The starting design was an antibody Fv that sat across a strand-rich part of the Clostridia sporulation protein YabP. Its structures, like all the outcomes that follow, were predictions with no affinity measurements behind them.

Target sequence: MEEKTQTVTIEQQKKITMTSVESVDSFSTQQITLTVEGGRAVITGDALKIVNFSKTNGNFAAEGKISGLKYLGKRDKLAKRLFR

Starting Fv: VH: DVQLQESGPSLVKPSQTLSLTCSVTGDSITNDIWSWIRKFPGNRLEYMGYVDGSGNTEYNPSLKSRISITRDTSKNQYYLDLNSVTTEDTATYYCANSIFDYWGQGTLVTVSA VL: DIVLTQSPATLSVTPGNSVSLSCRASQSVLPVLHWYQQKSHESPRLLIKFAKDLESGIPSRFSGSGSGTDFTLSINSVETEDFGMYFCQQALDFPSTFGGGTKLEIK

Predicted structure:
Amino acid sequence: MEEKTQTVTIEQQKKITMTSVESVDSFSTQQITLTVEGGRAVITGDALKIVNFSKTNGNFAAEGKISGLKYLGKRDKLAKRLFR
Amino acid sequence: DVQLQESGPSLVKPSQTLSLTCSVTGDSITNDIWSWIRKFPGNRLEYMGYVDGSGNTEYNPSLKSRISITRDTSKNQYYLDLNSVTTEDTATYYCANSIFDYWGQGTLVTVSA
Amino acid sequence: DIVLTQSPATLSVTPGNSVSLSCRASQSVLPVLHWYQQKSHESPRLLIKFAKDLESGIPSRFSGSGSGTDFTLSINSVETEDFGMYFCQQALDFPSTFGGGTKLEIK
Repeated sequence: MEEKTQTVTIEQQKKITMTSVESVDSFSTQQITLTVEGGRAVITGDALKIVNFSKTNGNFAAEGKISGLKYLGKRDKLAKRLFR
Repeated sequence: DVQLQESGPSLVKPSQTLSLTCSVTGDSITNDIWSWIRKFPGNRLEYMGYVDGSGNTEYNPSLKSRISITRDTSKNQYYLDLNSVTTEDTATYYCANSIFDYWGQGTLVTVSA
Repeated sequence: DIVLTQSPATLSVTPGNSVSLSCRASQSVLPVLHWYQQKSHESPRLLIKFAKDLESGIPSRFSGSGSGTDFTLSINSVETEDFGMYFCQQALDFPSTFGGGTKLEIK
């Protein structure tokens, strides 16, 4: 087992690039949610556009007004049970 | 397993408001971004808009100020209201999540007098 | 809005043969181009997301390729359950838009 290094670069609050992204789980012009090692990453902003993503190499990039990046744990399993 | 189900009237008179409900099971609606899409006779699909987990919305400009998408987190439902309908709004209406891997069955709404 | 033009409008094929369906965008939409299948009286079924990524549970005979404005859905060795409508969708620019569809029918 080898550790994977994730690199995140935010340029001029207008572009974000990330490595080791496993999937895109949801996105809109205001929010992008990604699966990453150990949980989720949530990008917030305005006029967001995904400009690069490939599941095979894990590279991700988005452009727009970047207002935030937050790392969260995996989804709450209790909430899924309550709505089943 | 996330499941979506549209409900509402199948017939609406011109100038009235078309109101639909999407009931979501298998996940909390606060965990995704939820869309309405419609399919016109002749197989043309139109993206209508979304509501996210925080209540933010964005609407297709083609619908101008006629559209409203709202939610009720306690019922795990989100809603479409389309005002001042005409026969051109006759379509099958779908709810779906933002990555479009979950769709409802669709509900046909006919606008006629 | 970004216009997606699908061709051909109808594609008749004998099961066992391979086909390619075209989606051309009025401006670059890479990578946010998705492909759907829709059979009569059913909701759309996601096949390919982000131009090339096969959705879980979709047979490997489906594949996607493309660059900037030109995208292709390929079906190797068409099976009888593959007949129906196919749509492309861009979700790069709001509002998201769909192509007019290609009907795949038995020859």

Numbering runs sequentially along each chain. Antibody residues are marked heavy or light, and unmarked residues belong to the target.

The heavy chain covered the V24–Q30 segment. Heavy I33 and I99 lay against F27, heavy S98 hydrogen-bonded to its backbone, and heavy Y50 and E58 bonded to T29. Further out, heavy D27 and N31 met R75. The light chain covered the K49–F53 strand, mainly through the nonpolar light P31, V32, F50 and L92, while light D93 formed a salt bridge with K49.

The first variant, light L92M/D93Y, changed both the leucine resting on K49 and the aspartate paired with it. It ranked lower than the start, which remained the baseline. The complex could not be placed reliably, so the new contacts were unknown. Removing the lysine's charge partner may have contributed.

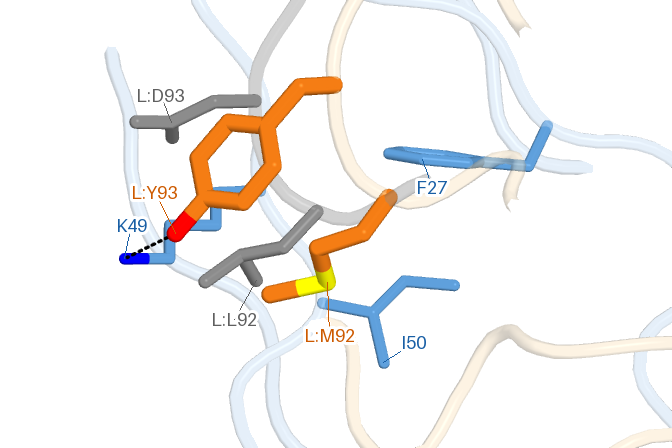
Light L92M/D93Y beside target F27, K49 and I50, with old side chains in gray, new ones in orange and target residues in blue. Dashes in these pictures mark polar contacts in a single prediction; the text goes by what most predictions agree on, which may be fewer bonds.

Light L30Y/L92Y replaced one leucine that grazed V51 and another that lay against K49. This variant was expected to be a much stronger binder and became the baseline. The tyrosines kept much the same contacts, and heavy I99 picked up S26. A ring can offer a broad surface to a lysine's aliphatic stem, but such modest contact changes did not explain so large a gain.

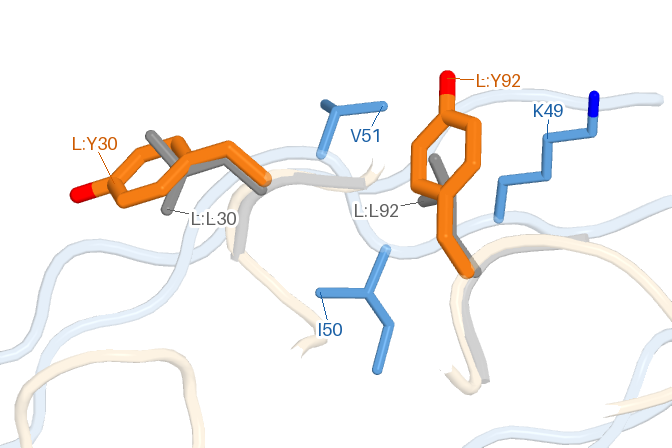
Light L92Y and L30Y near target K49, I50 and V51.

Heavy I99V/light Y30L shortened the isoleucine spanning D25, S26 and F27 and removed the tyrosine at the edge of V51. It ranked lower. Heavy V99 reached only F27, while light L30 still skimmed V51. Either the shorter reach or the missing ring could have been responsible.

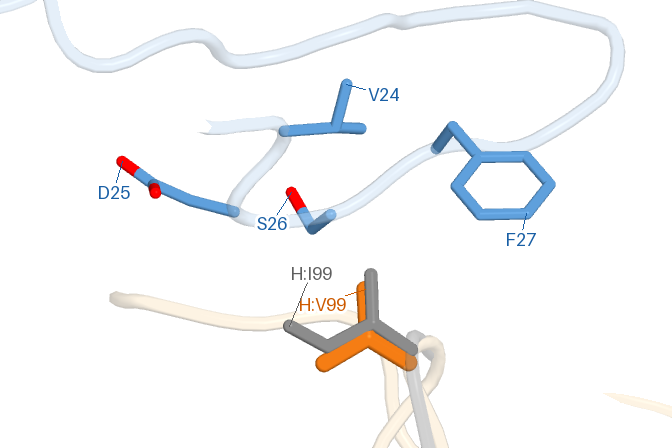
Heavy I99V against target V24, D25, S26 and F27.

In heavy N31G/light D93N, the original residues had leaned on R75 and paired with K49, respectively. The result was expected to be a weaker binder. The glycine made no lasting contact, and light N93 kept a hydrogen bond to K49 without the charge attraction. Both basic residues had probably lost something useful.

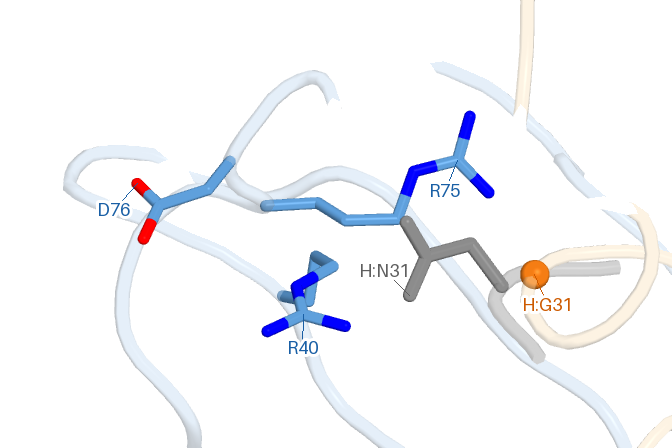
Heavy N31G near target R40, R75 and D76.

Heavy I33V/light V32I altered two residues that flanked F27, the former also touching S26 and S28, the latter I50. The ranking fell sharply. Heavy V33 lost S26, light I32 lost F27, and light P31 and F50 let go of V51 and I50, respectively, despite new heavy-chain contacts at T29 and Q30. The fit around F27 seemed sensitive even to conservative substitutions.

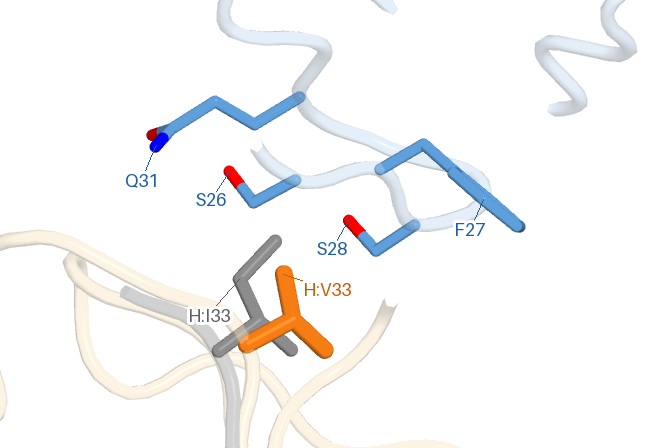
Heavy I33V beside target S26, F27, S28 and Q31.

Heavy N31D/light Y92A changed the asparagine against R75 and the tyrosine against K49. This variant ranked below the baseline. Heavy D31 gained a salt bridge with R75, but light A92 hardly reached K49. The lost cover over the lysine may have outweighed the new ion pair, although the aspartate was not tested alone.

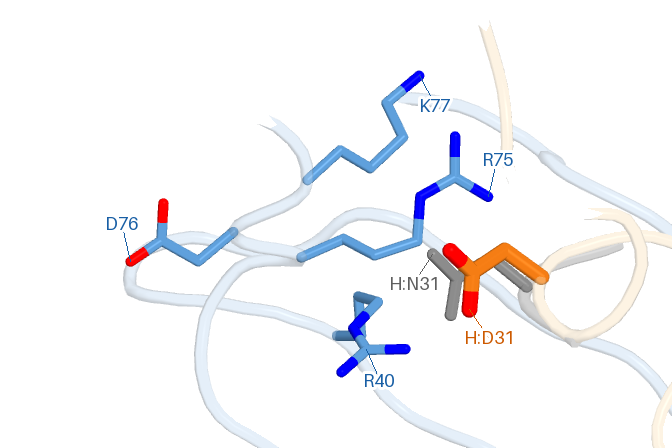
Heavy N31D near target R40, R75, D76 and K77.

Light P31N replaced the proline lying along I50, V51 and N52. It was expected to be a stronger binder and was carried forward as the baseline. Light N31 rested against N52 and hydrogen-bonded to both it and the F53 backbone, while light Y30 and V32 settled onto V51. Heavy Y50 exchanged its bond to Q30 for one to the T29 backbone. The amide probably satisfied polar groups along the strand that proline could only cover.

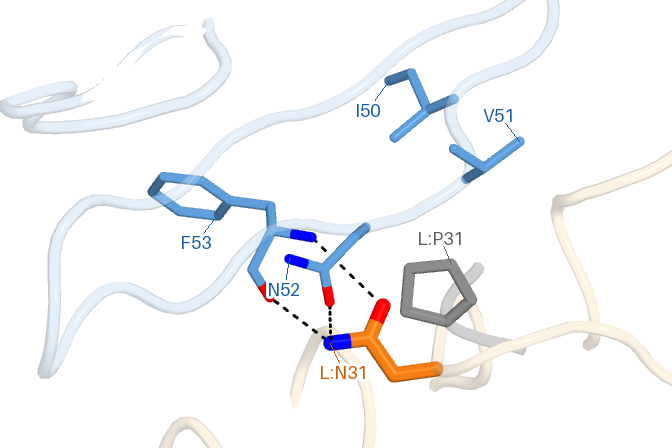
Light P31N alongside target I50, V51, N52 and F53.

Light Y30L, made alone, put leucine back in place of the tyrosine now resting on V51. A much weaker binder was expected. The leucine still touched V51, and heavy I33 gained S26, but light N31 no longer lay closely against N52 and light V32 lost I50. The tyrosine therefore mattered in its own right, perhaps by holding the rest of its loop against the strand.

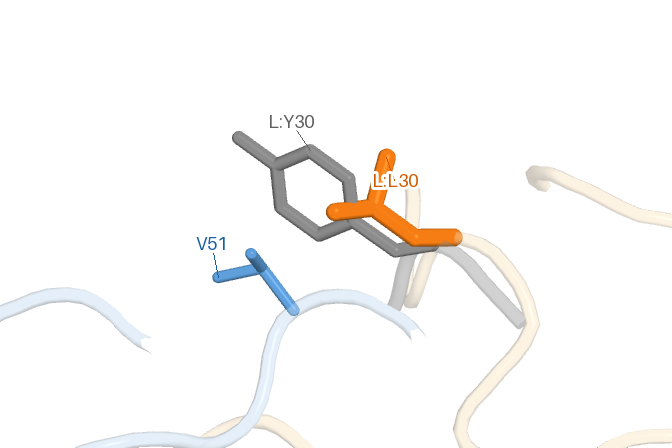
Light Y30L next to target V51.

Light Y30R/N31P changed the tyrosine on V51 together with the asparagine bonded to N52 and F53. It ranked lower. The arginine kept contact with V51 and the proline touched V51 and N52, but the asparagine's hydrogen bonds were gone, light V32 left V51, and several heavy-chain contacts shifted. Losing those bonds was a plausible cause, leaving the arginine's own effect uncertain.

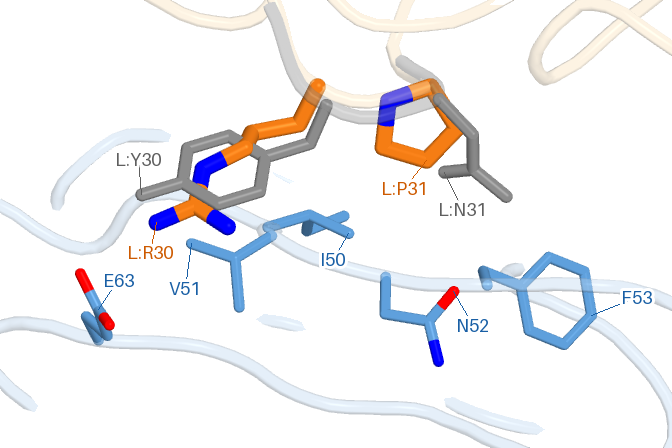
Light N31P and Y30R with target I50, V51, N52, F53 and E63.

Heavy N31V/light D93P replaced the asparagine that touched R75 and made a backbone hydrogen bond to it, along with the aspartate paired with K49. This variant ranked far lower. No dependable placement emerged, so there were no contacts to interpret. Proline would have removed the charge and constrained the light-chain loop, but the valine might also have contributed.

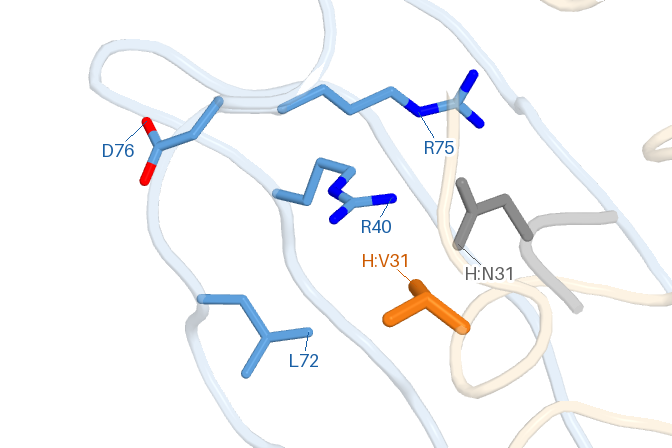
Heavy N31V near target R40, L72, R75 and D76.

Heavy I99M exchanged the isoleucine then lying over V24, D25 and S26 for a longer, unbranched side chain. The ranking was essentially unchanged, and the baseline was kept. Methionine covered the same residues, suggesting that either shape could serve on this patch.

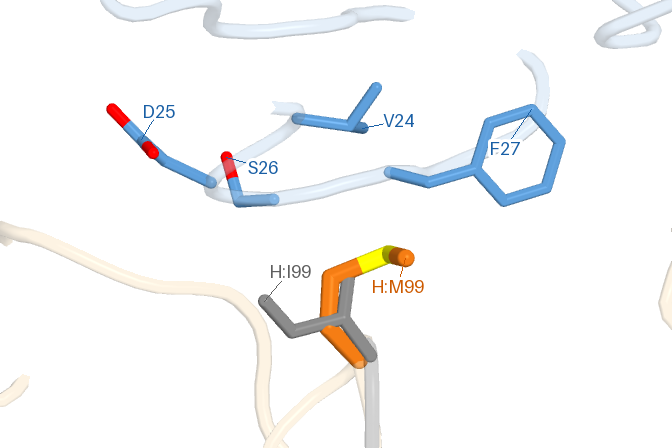
Heavy I99M against target V24, D25, S26 and F27.

Heavy N31R/light Y92L changed the asparagine at R75 and the tyrosine that by now touched both K49 and V51. The pair was expected to make a weaker binder. Heavy R31 kept the backbone hydrogen bond but brought a positive charge close to R75. Light L92 retained only V51, and light V32 lost I50. Repulsion and the uncovered lysine were both reasonable explanations.

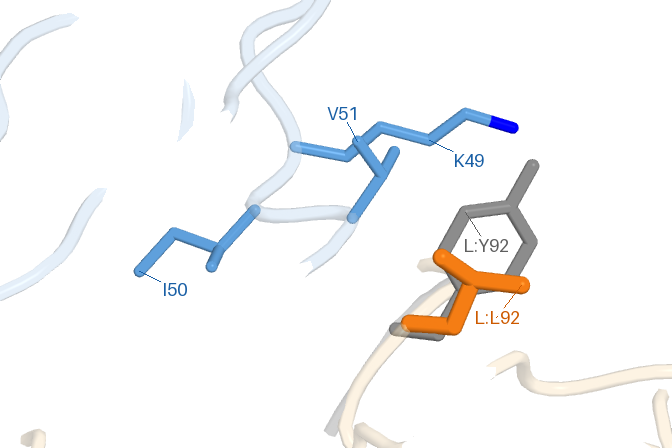
Light Y92L beside target K49, I50 and V51.

Heavy N31G/light Y30G stripped away the side chains that met R75 and V51. It ranked far below the baseline. Heavy G31 had no persistent contact and light G30 only brushed V51, with a new contact between heavy N56 and Q30 evidently insufficient to compensate. Besides giving up surface, the glycines may have loosened both loops.

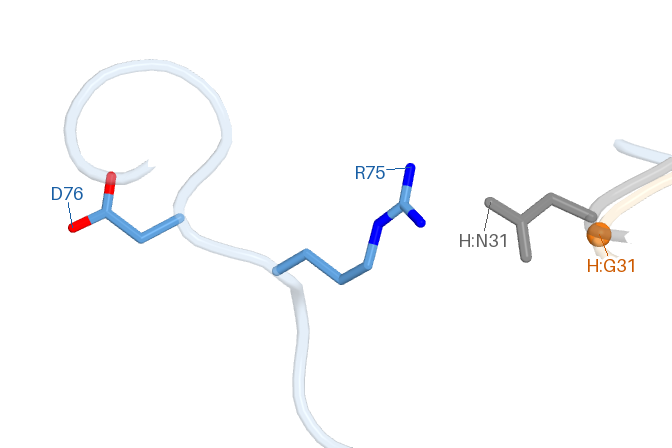
Heavy N31G near target R75 and D76.

Heavy N31Y/E58Q replaced the asparagine at R75 and the glutamate that lay against T29 and hydrogen-bonded to it. A weaker binder was expected. Heavy Y31 still touched R75 but lacked the backbone hydrogen bond, whereas heavy Q58 kept its bond to T29 but lost the close packing. Each site thus seemed to retain only part of its fit.

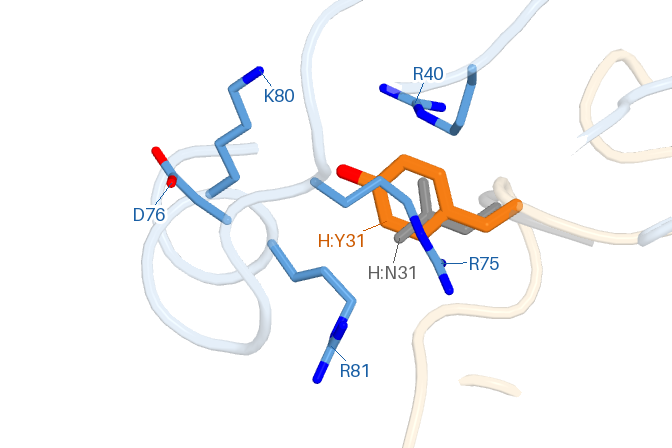
Heavy N31Y among target R40, R75, D76, K80 and R81.

Heavy S28N changed a serine that had touched F83 in the starting design but had no consistent partner in the baseline. It ranked about level and was not kept. The asparagine found no partner either, which probably explained the indifference.

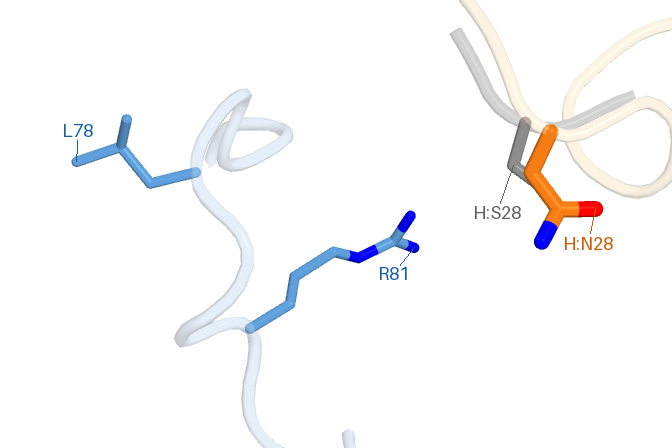
Heavy S28N near target L78 and R81.

Heavy I33T/I99M replaced the isoleucine against F27 and S28 and the one over V24, D25 and S26. This variant ranked higher and became the baseline. Heavy T33 stayed against F27 and added a hydrogen bond to its backbone, while heavy M99 covered V24 and D25. Nearby, heavy D52 bonded to S28 and heavy N56 came to rest on Q30. Since heavy I99M alone had been neutral, the threonine was the likely source of the gain, by itself or together with methionine. Its hydroxyl offered a bond that neither isoleucine nor valine could make.

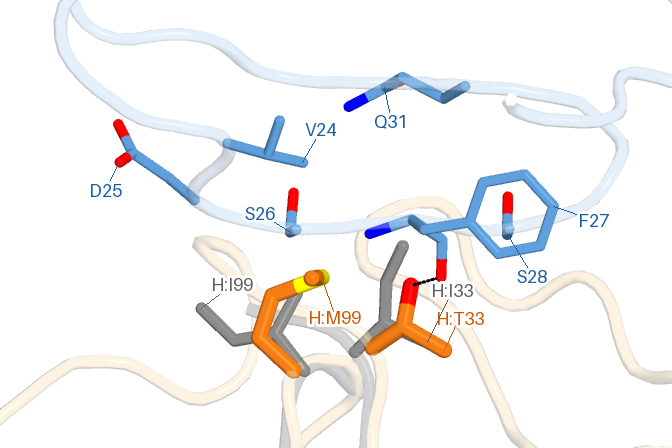
Heavy I99M and I33T with target V24, D25, S26, F27, S28 and Q31.

Heavy D32Y/light Y30I changed the aspartate against S26 and the tyrosine on V51. It was expected to be a far weaker binder. The antibody adopted a different pose, with heavy Y32 just reaching E63 and light I30 lying on S26. Added bulk at S26 or loss of the light-chain ring could have unsettled the original arrangement.

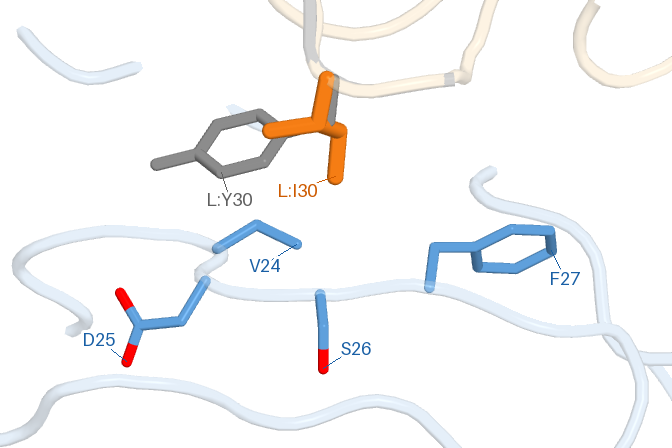
Light Y30I near target V24, D25, S26 and F27, with the old binder superimposed on the new pose.

The best design overall carried heavy I33T/I99M and light L30Y/P31N/L92Y. It ranked far higher than the start, and its interface was predicted with confidence.

Final Fv: VH: DVQLQESGPSLVKPSQTLSLTCSVTGDSITNDTWSWIRKFPGNRLEYMGYVDGSGNTEYNPSLKSRISITRDTSKNQYYLDLNSVTTEDTATYYCANSMFDYWGQGTLVTVSA VL: DIVLTQSPATLSVTPGNSVSLSCRASQSVYNVLHWYQQKSHESPRLLIKFAKDLESGIPSRFSGSGSGTDFTLSINSVETEDFGMYFCQQAYDFPSTFGGGTKLEIK

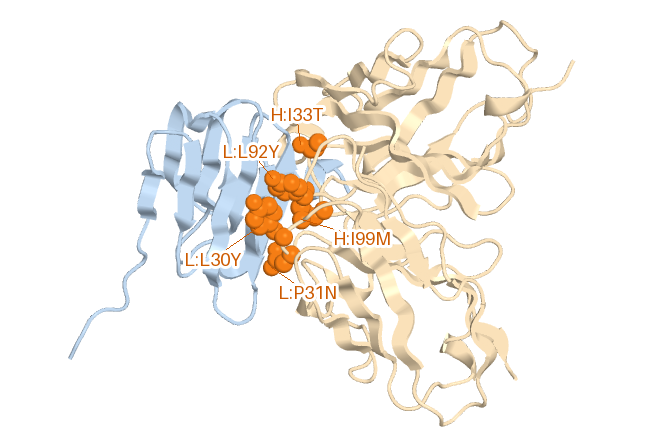
The final complex, with the target in pale blue, the antibody in pale orange and side chains that differ from the start as orange spheres.

The predictions favored a binder that covered the nonpolar side chains of both target strands while hydrogen-bonding to their backbones. Along K49–F53, that meant tyrosine at light 30 over V51, asparagine at light 31 for N52 and the F53 backbone, and valine at light 32 against I50 and V51. K49 appeared best served by tyrosine at light 92 and aspartate at light 93, though the evidence for both came from paired substitutions. Along V24–Q30, the favored residues were threonine at heavy 33 for F27 and its backbone and a sizeable hydrophobe at heavy 99, supported by the polar heavy Y50, D52, N56, E58 and S98. Asparagine at heavy 31 remained the choice beside R75, whereas heavy 28 accepted serine or asparagine.

The clearest change to avoid was loss of the light 30 tyrosine. More tentatively, the predictions argued against removing the charge opposite K49, shrinking light 92 or heavy 99, enlarging light 32 or heavy 32, and placing glycine or a positive charge next to R75.